Q: The target is ClpS, the bacterial ATP-dependent Clp protease adapter protein.

Target sequence: MSQESDHGSGDGLALQEAQPKVKRPPLYKVMLLNDDFTPMEFVVHVLMLFFGMNEEKATQVMLHVHTRGVGVCGVFSKDVAETKVQQVNAHARQNQHPLLCTMEEA

Starting minibinder: MSEKEKDEEELIEKILEVLERIKERNSVNDEDVKELIELFEEIAENYSLKVLIRAYSAFQRNAPEFLIELDKDKYKEVAKKAREFIERR

In silico complex, binder last:
Amino acid sequence: MSQESDHGSGDGLALQEAQPKVKRPPLYKVMLLNDDFTPMEFVVHVLMLFFGMNEEKATQVMLHVHTRGVGVCGVFSKDVAETKVQQVNAHARQNQHPLLCTMEEA
Amino acid sequence: MSEKEKDEEELIEKILEVLERIKERNSVNDEDVKELIELFEEIAENYSLKVLIRAYSAFQRNAPEFLIELDKDKYKEVAKKAREFIERR
């Protein structure tokens, strides 16, 4: 029993007429959430180490996280964003800090 | 180490000394709060934002372990003022 919908050539497997729509992969923002206990210098260090920022930029992003409650560290493909989130959270826990990194679709 | 760098280290050390006295005494009073706030203010007025962030980070590493247990409101007062000095930049 065929589940084929009505279309111009409904008979068979003529060269696998599948033309899947190529979906542009979504990008994801990687973000840090503010907390009152992670030392500000550690947040600066994380931004430099995992996101490649120089000290001046990392300080400004850290202050943005502090004042706004959340800040974007970068925008990446899904797999890269997931890796960044895992790395940052693991590093924070290794240093016994509650810093939370998360991601959302850009 | 330049004379200014030595002076900033002394101010950060003074913050830690106040915290150590509070911890050893096992009590905190309004004069301790005033002293801590004045040290952060002096750093904010006379040194770079980087130095102020370093001083506050030292406070974040050392104070919560005991100061919240002694007096949560006094801990919050010092932390709020230090953060306000940073945000003002």
């Amino acid at each position: 029993m065929s589940q084929e919908s009505d279309h111009g050539s409904g008979d068979g497997l003529a060269l696998q007429e599948a033309q899947p729509k190529v979906k542009r992969p979504p990008l994801y923002k990687v973000m840090l959430l503010n907390d009152d206990f992670t030392p500000m210098e550690f947040v600066v260090h994380v931004l430099m180490l995992f996101f490649g920022m120089n000290e001046e930029k990392a300080t400004q992003v850290m202050l943005h996280v502090h004042t706004r409650g959340v800040g974007v560290c970068g925008v990446f493909s899904k797999d890269v964003a997931e890796t960044k989130v895992q790395q940052v959270n693991a590093h924070a826990r290794q240093n016994q800090h509650p810093l939370l990194c998360t991601m959302e679709e850009a | 180490m330049s004379e200014k760098e030595k002076d900033e280290e002394e101010l950060i050390e003074k913050i830690l000394e106040v915290l150590e006295r509070i911890k050893e005494r096992n009590s905190v009073n309004d004069e301790d709060v005033k002293e801590l706030i004045e040290l952060f203010e002096e750093i904010a007025e006379n040194y770079s934002l980087k130095v102020l962030i370093r001083a506050y980070s030292a406070f974040q590493r050392n104070a919560p372990e005991f100061l919240i247990e002694l007096d949560k409101d006094k801990y919050k007062e010092v932390a709020k003022k230090a953060r306000e000095f940073i945000e003002r930049r």

A: Every structure and outcome here comes from a computer prediction, with nothing measured in a lab.

Q: The first step is A82G, in binder helix 4, where the alanine has no steady contact with the target. Is this variant predicted to be the better binder?

A: No, it is predicted to be far worse, and the binder can no longer be placed confidently. Contacts don't explain this, but glycine's flexibility may destabilize the helix.

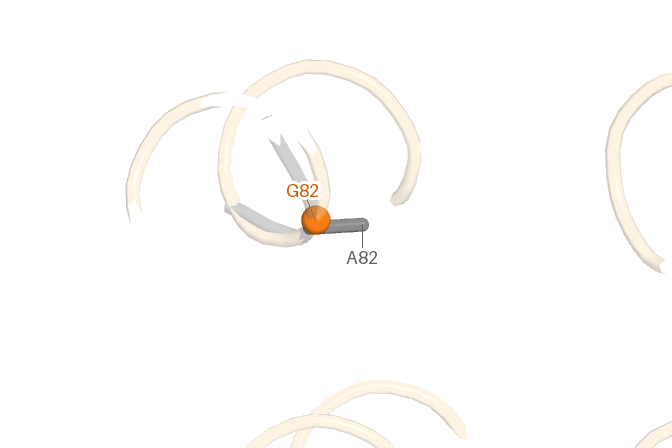
A82G is overlaid on the earlier pose, old side chain gray and new orange, with no target residue (blue in other close-ups) near enough to draw. Only one of the repeated predictions is pictured each time, with dashes for its possible hydrogen bonds; the description keeps to bonds found in a majority of the models.

Q: Binder I53, in helix 3, rests against target M40 and M62. What's the predicted binding verdict on I53E?

A: Unfavorable: much weaker predicted binding. No reliable complex emerges, probably because a charged carboxylate is a poor partner for nonpolar methionines.

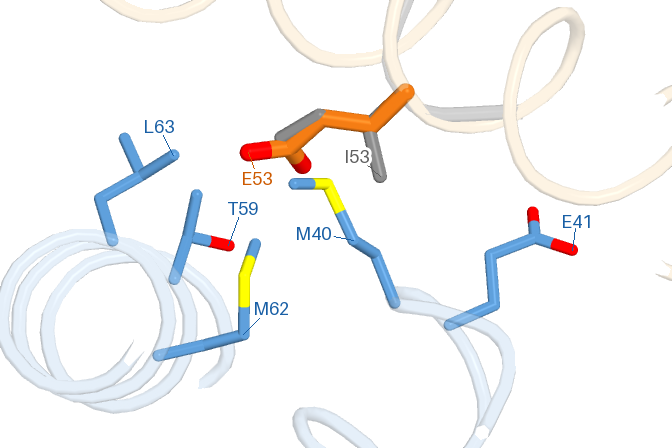
I53E is overlaid on the earlier pose, with target M40, E41, T59, M62 and L63.

Q: Next door, binder R54 lies against target E41. Does R54H weaken or strengthen the modelled grip?

A: It strengthens the modelled grip, and this variant becomes the current lead. The histidine stays against E41 and adds a hydrogen bond to it. Its shorter, less flexible side chain may present a donor to the carboxylate more readily.

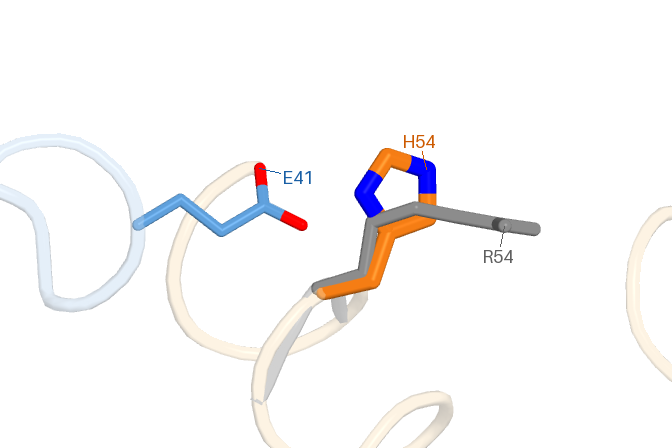
R54H is shown beside target E41.

Q: In helix 4, binder R83 leans on target H66. Could R83Y cost the binder some of its predicted grip?

A: Yes, the predicted grip loosens sharply, and the binder's placement becomes uncertain. A rigid aromatic ring may fit poorly where a flexible, positive side chain sat.

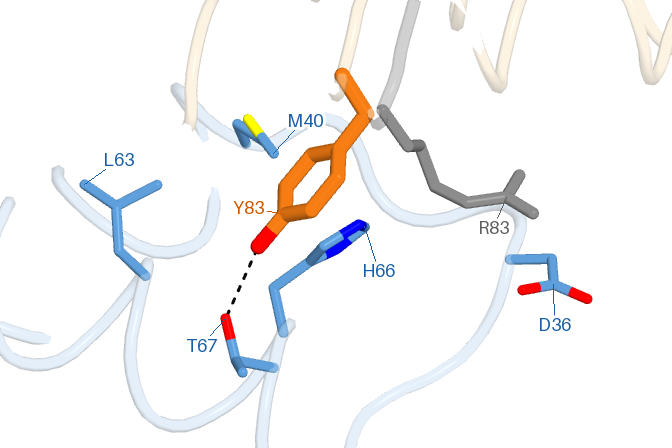
R83Y is shown with target D36, M40, L63, H66 and T67.

Q: Binder Q60, in helix 3, hydrogen-bonds to the backbone of target D36, T38 and M40 and touches P39. Is Q60M predicted to bind better?

A: No, it is predicted to bind far worse. The binder adopts a different pose, with the methionine against target N34 and D35. Glutamine's amide can both donate and accept hydrogen bonds, so it likely aligns the binder with this loop in a way methionine cannot.

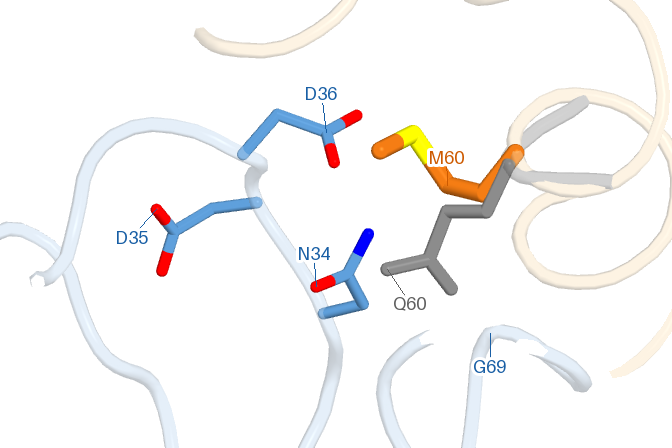
Q60M is shown with the old binder laid onto the new pose, near target N34, D35, D36 and G69.

Q: Binder S57, also in helix 3, hydrogen-bonds to the backbone of target M40 and E41 and nestles against E41. What's the computed verdict on S57W?

A: Unfavorable: computed binding is far weaker, with no dependable pose. Tryptophan probably cannot fit where the small hydroxyl approaches the target's main chain.

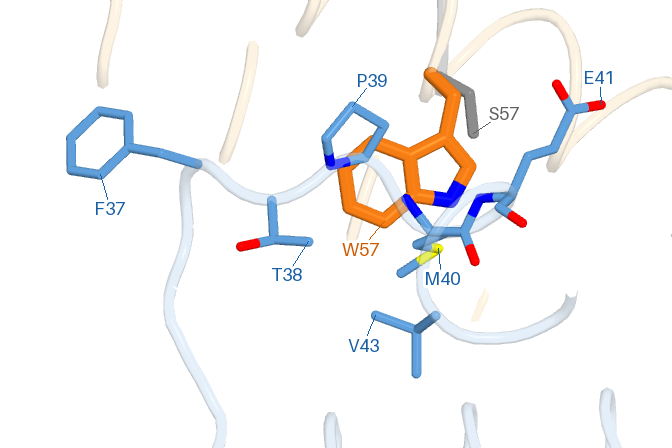
S57W is overlaid on the earlier pose, with target F37 through E41 and V43.

Q: Back at binder I53, which sits on target M40 and M62, is I53K expected to weaken or strengthen the grip?

A: It is expected to weaken it greatly, and no convincing complex forms. With both glutamate and lysine faring badly, the likely problem is putting a charge of either sign on this hydrophobic patch.

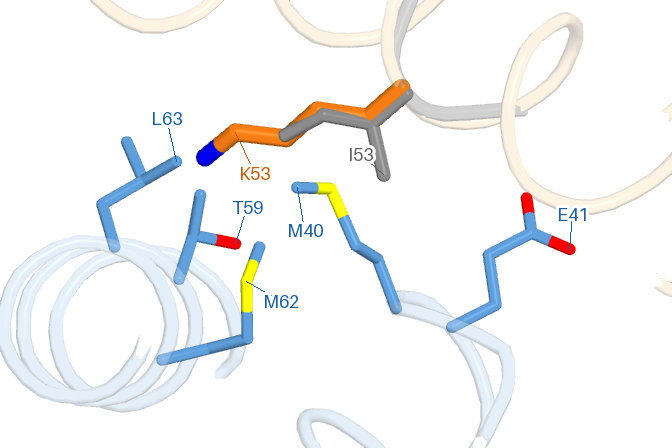
I53K is overlaid on the earlier pose, with target M40, E41, T59, M62 and L63.

Q: Binder K50, in helix 3, forms a salt bridge with target E55. Could K50L cost some of the modelled grip?

A: Yes, the modelled grip loosens a great deal, leaving the pose in doubt. Leucine cannot pair with the glutamate's charge, which suggests that the salt bridge helps secure this end of the helix.

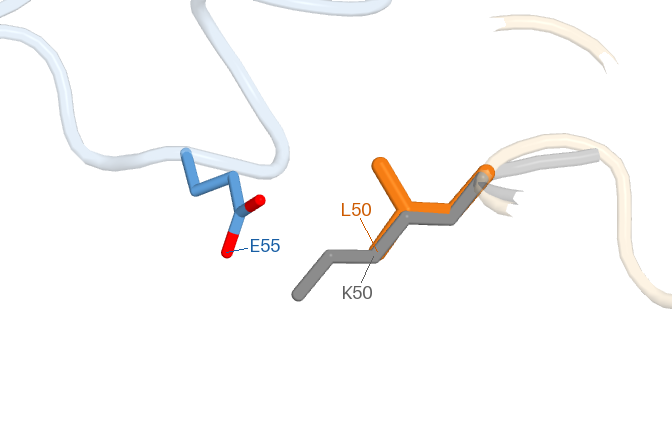
K50L is overlaid on the earlier pose beside target E55.

Q: R83A trims away most of the binder side chain that meets target H66. Is it predicted to be the better binder?

A: No, it is predicted to be much worse, and no trustworthy pose results. Alanine suits helices, so the loss of reach or charge is a likelier cause than damage to the helix.

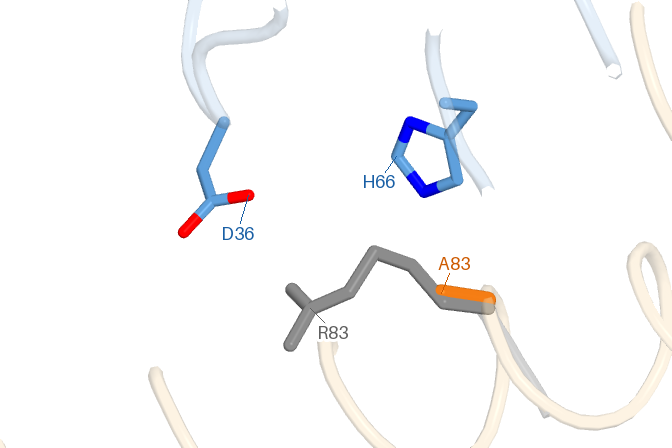
R83A is overlaid on the earlier pose, with target D36 and H66.

Q: Binder Y75, in helix 4, presses against target F37. What's the predicted verdict on Y75V?

A: Unfavorable: weaker predicted binding, though the drop is milder than the others so far. Valine makes no lasting target contact, probably because it is too short to reach the phenylalanine ring.

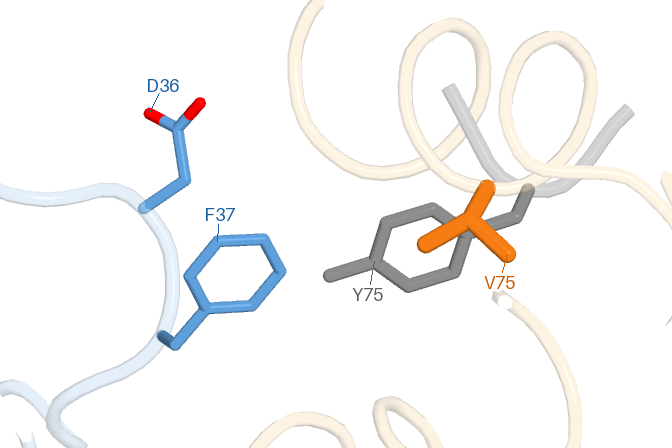
Y75V is shown with target D36 and F37.

Q: R83K swaps the binder arginine beside target H66 for another positive residue. Does that weaken or strengthen the computed grip?

A: It greatly strengthens the computed grip, so the current lead now carries R54H/R83K. Lysine keeps the H66 contact and gains a salt bridge with target D36. Since arginine has the same charge, the advantage probably lies in geometry, with lysine's compact tip better placed to meet the aspartate.

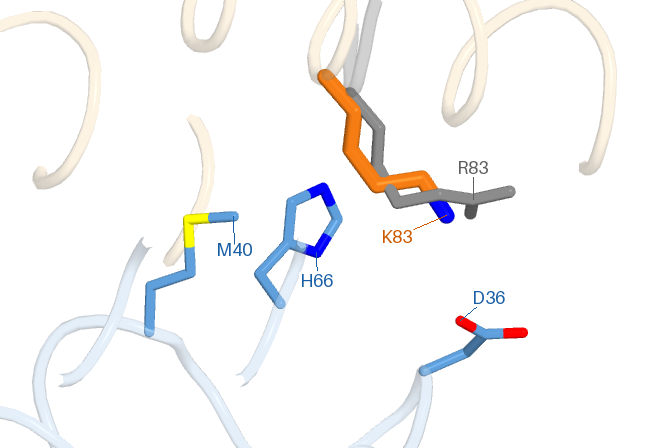
R83K is shown with target D36, M40 and H66.

Q: Binder A79, a turn earlier in helix 4, makes no consistent target contact. Could A79R cost some predicted grip?

A: Yes, the predicted grip is far looser than the current lead's, and the binder has no clear placement. The contacts offer no explanation, though a long arginine may crowd its neighbors.

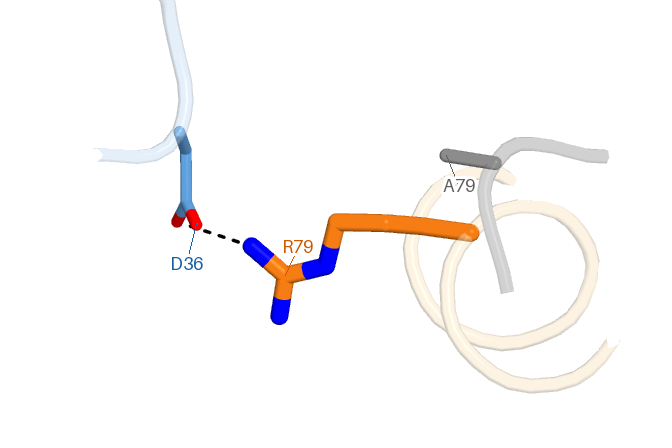
A79R is shown near target D36.

Q: Binder F66 lies in a loop and also lacks a steady target contact. Is F66D predicted to bind better?

A: No, it is predicted to bind far worse, without a reliable pose. No lost contact accounts for that. The phenylalanine may support the binder's own fold, a role a small charged residue would fill poorly.

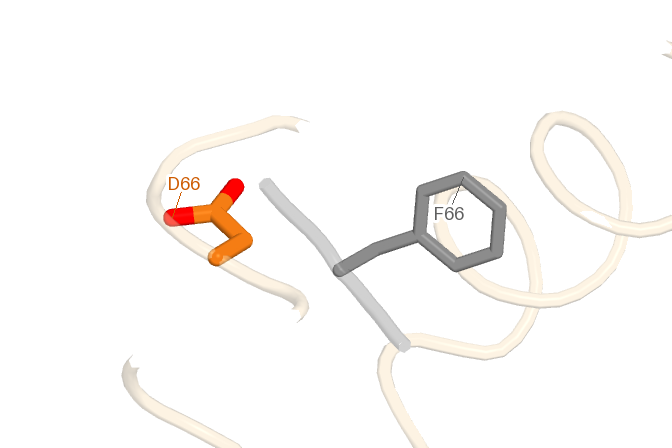
F66D is shown with no target residue close enough to draw.

Q: In the current lead, binder K50 lies along target E55 and forms a salt bridge with it. What's the modelled verdict on K50R?

A: Unfavorable: much weaker modelled binding. Arginine keeps the salt bridge but not the close packing, and binder Q60 loses its hydrogen bond to the target D36 backbone. Together with K50L, this suggests that lysine's shape matters as well as its charge.

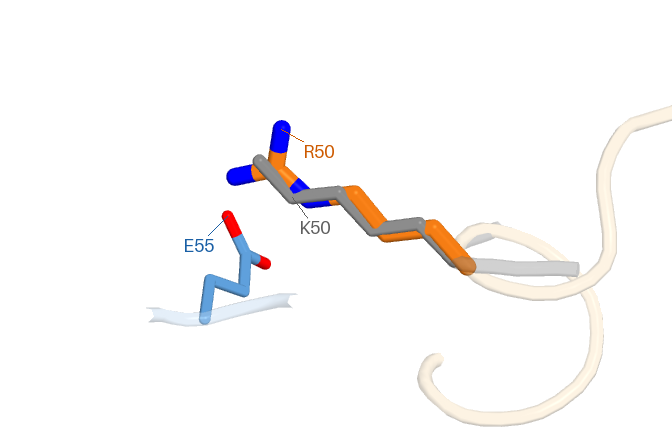
K50R is shown beside target E55.

Q: Binder L49, in helix 3, only grazes target L63. Is L49F expected to weaken or strengthen the grip?

A: It is expected to weaken it severely, and the pose becomes uncertain. Such a faint contact hardly explains so large an effect, but the bigger ring may disturb nearby packing.

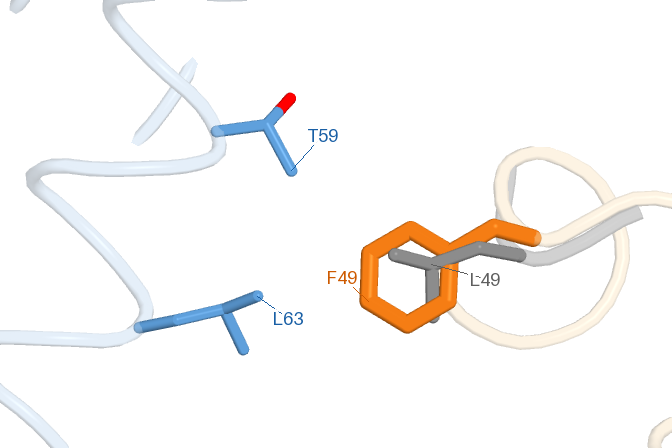
L49F is overlaid on the earlier pose, with target T59 and L63.

Q: Q60I replaces the binder glutamine that bonds to the backbone of target D36, T38 and M40. Could it cost some computed grip?

A: Yes, the computed grip loosens drastically, with no credible complex. Like methionine, isoleucine lacks the amide, which supports the idea that those hydrogen bonds anchor the binder.

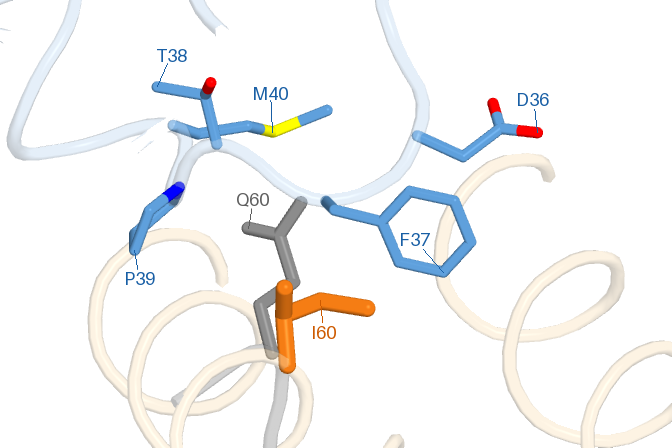
Q60I is overlaid on the earlier pose, with target D36 through M40.

Q: Binder K83 pairs with target D36 and rests on H66. Is K83Q predicted to be the better binder?

A: No, it is predicted to be far worse. Glutamine still touches H66, but the salt bridge disappears, as does the bond from binder Q60 to the D36 backbone. The lysine may help steady that target loop for Q60.

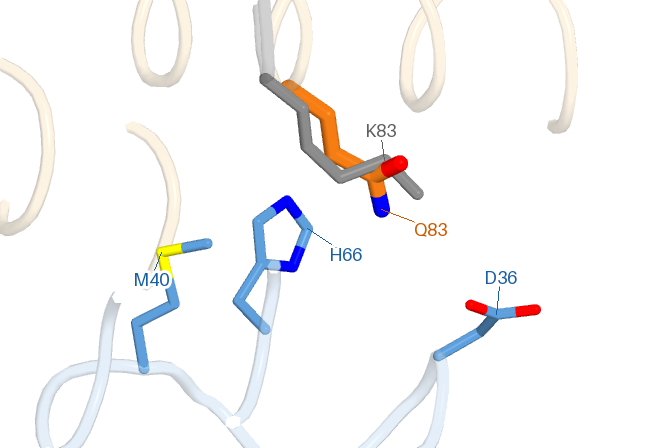
K83Q is shown with target D36, M40 and H66.

Q: Binder E87, in helix 4, sits against target H66 and hydrogen-bonds to it. What's the predicted verdict on E87K?

A: Unfavorable: far weaker predicted binding. The lysine merely brushes target T67. Elsewhere, binder Q60 loses its bond to the target D36 backbone, and binder Y75 leaves target F37. Removing the hydrogen-bond acceptor and reversing the charge may shift helix 4 enough to affect distant contacts.

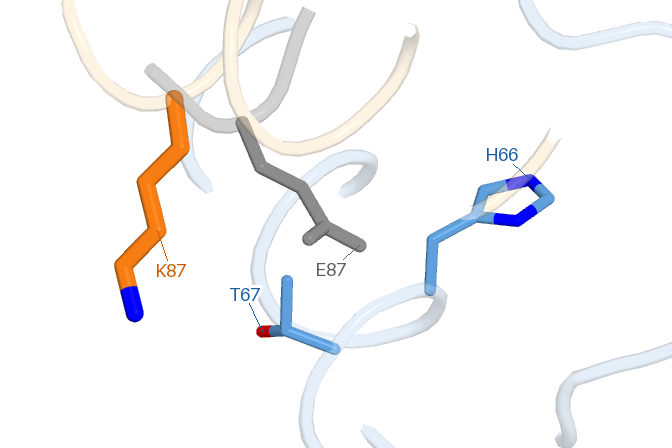
E87K is shown with target H66 and T67.

Q: K83I puts a branched, nonpolar residue where the binder's lysine meets target D36 and H66. Does this mutation weaken or strengthen the modelled grip?

A: It weakens the modelled grip greatly. Isoleucine keeps the H66 contact without the salt bridge. Binder Y75 trades target F37 for D36, and binder I86 gains contact with target L63, but the hydrogen bonds from binder Q60 to target D36 and from binder E87 to target H66 vanish. The new packing apparently cannot make up for the lost polar contacts.

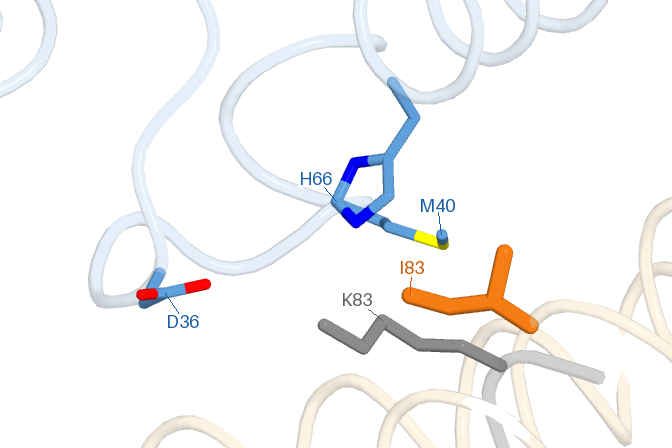
K83I is shown with target D36, M40 and H66.

Q: Which design comes out best overall?

A: The R54H/R83K variant, which is predicted to bind far better than the starting design and has a confidently modelled interface.

Its sequence: MSEKEKDEEELIEKILEVLERIKERNSVNDEDVKELIELFEEIAENYSLKVLIHAYSAFQRNAPEFLIELDKDKYKEVAKKAKEFIERR

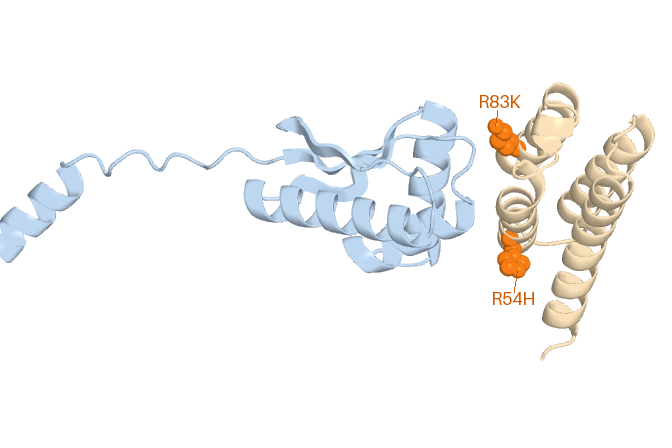
The whole complex is shown with the target pale blue, the binder pale orange and the R54H/R83K side chains as orange spheres.

Q: What does this target want from a binder?

A: On binder helix 3, the predictions favor polar side chains that reach the target's backbone: a small serine at 57 for M40 and E41, and glutamine at 60 for D36, T38 and M40. They also favor nonpolar isoleucine at 53 against target M40 and M62, histidine at 54 for target E41, and lysine at 50 for target E55.

On helix 4, they favor lysine at 83 spanning target D36 and H66, glutamate at 87 bonding to H66, and an aromatic tyrosine at 75 against target F37. Binder Y56 and I86 also cover target M40, binder P64 and I68 meet target F37, and binder R61 pairs with target E41, though no step tests those positions.

The predictions argue against charge at binder position 53, bulk at 57, nonpolar replacements at 60 and charge reversal at 87. They also discourage treating arginine and lysine as interchangeable, since lysine does far better at both 50 and 83. Even residues with little or no target contact call for care, as the mutations tried at binder L49, F66, A79 and A82 all sharply reduce predicted binding.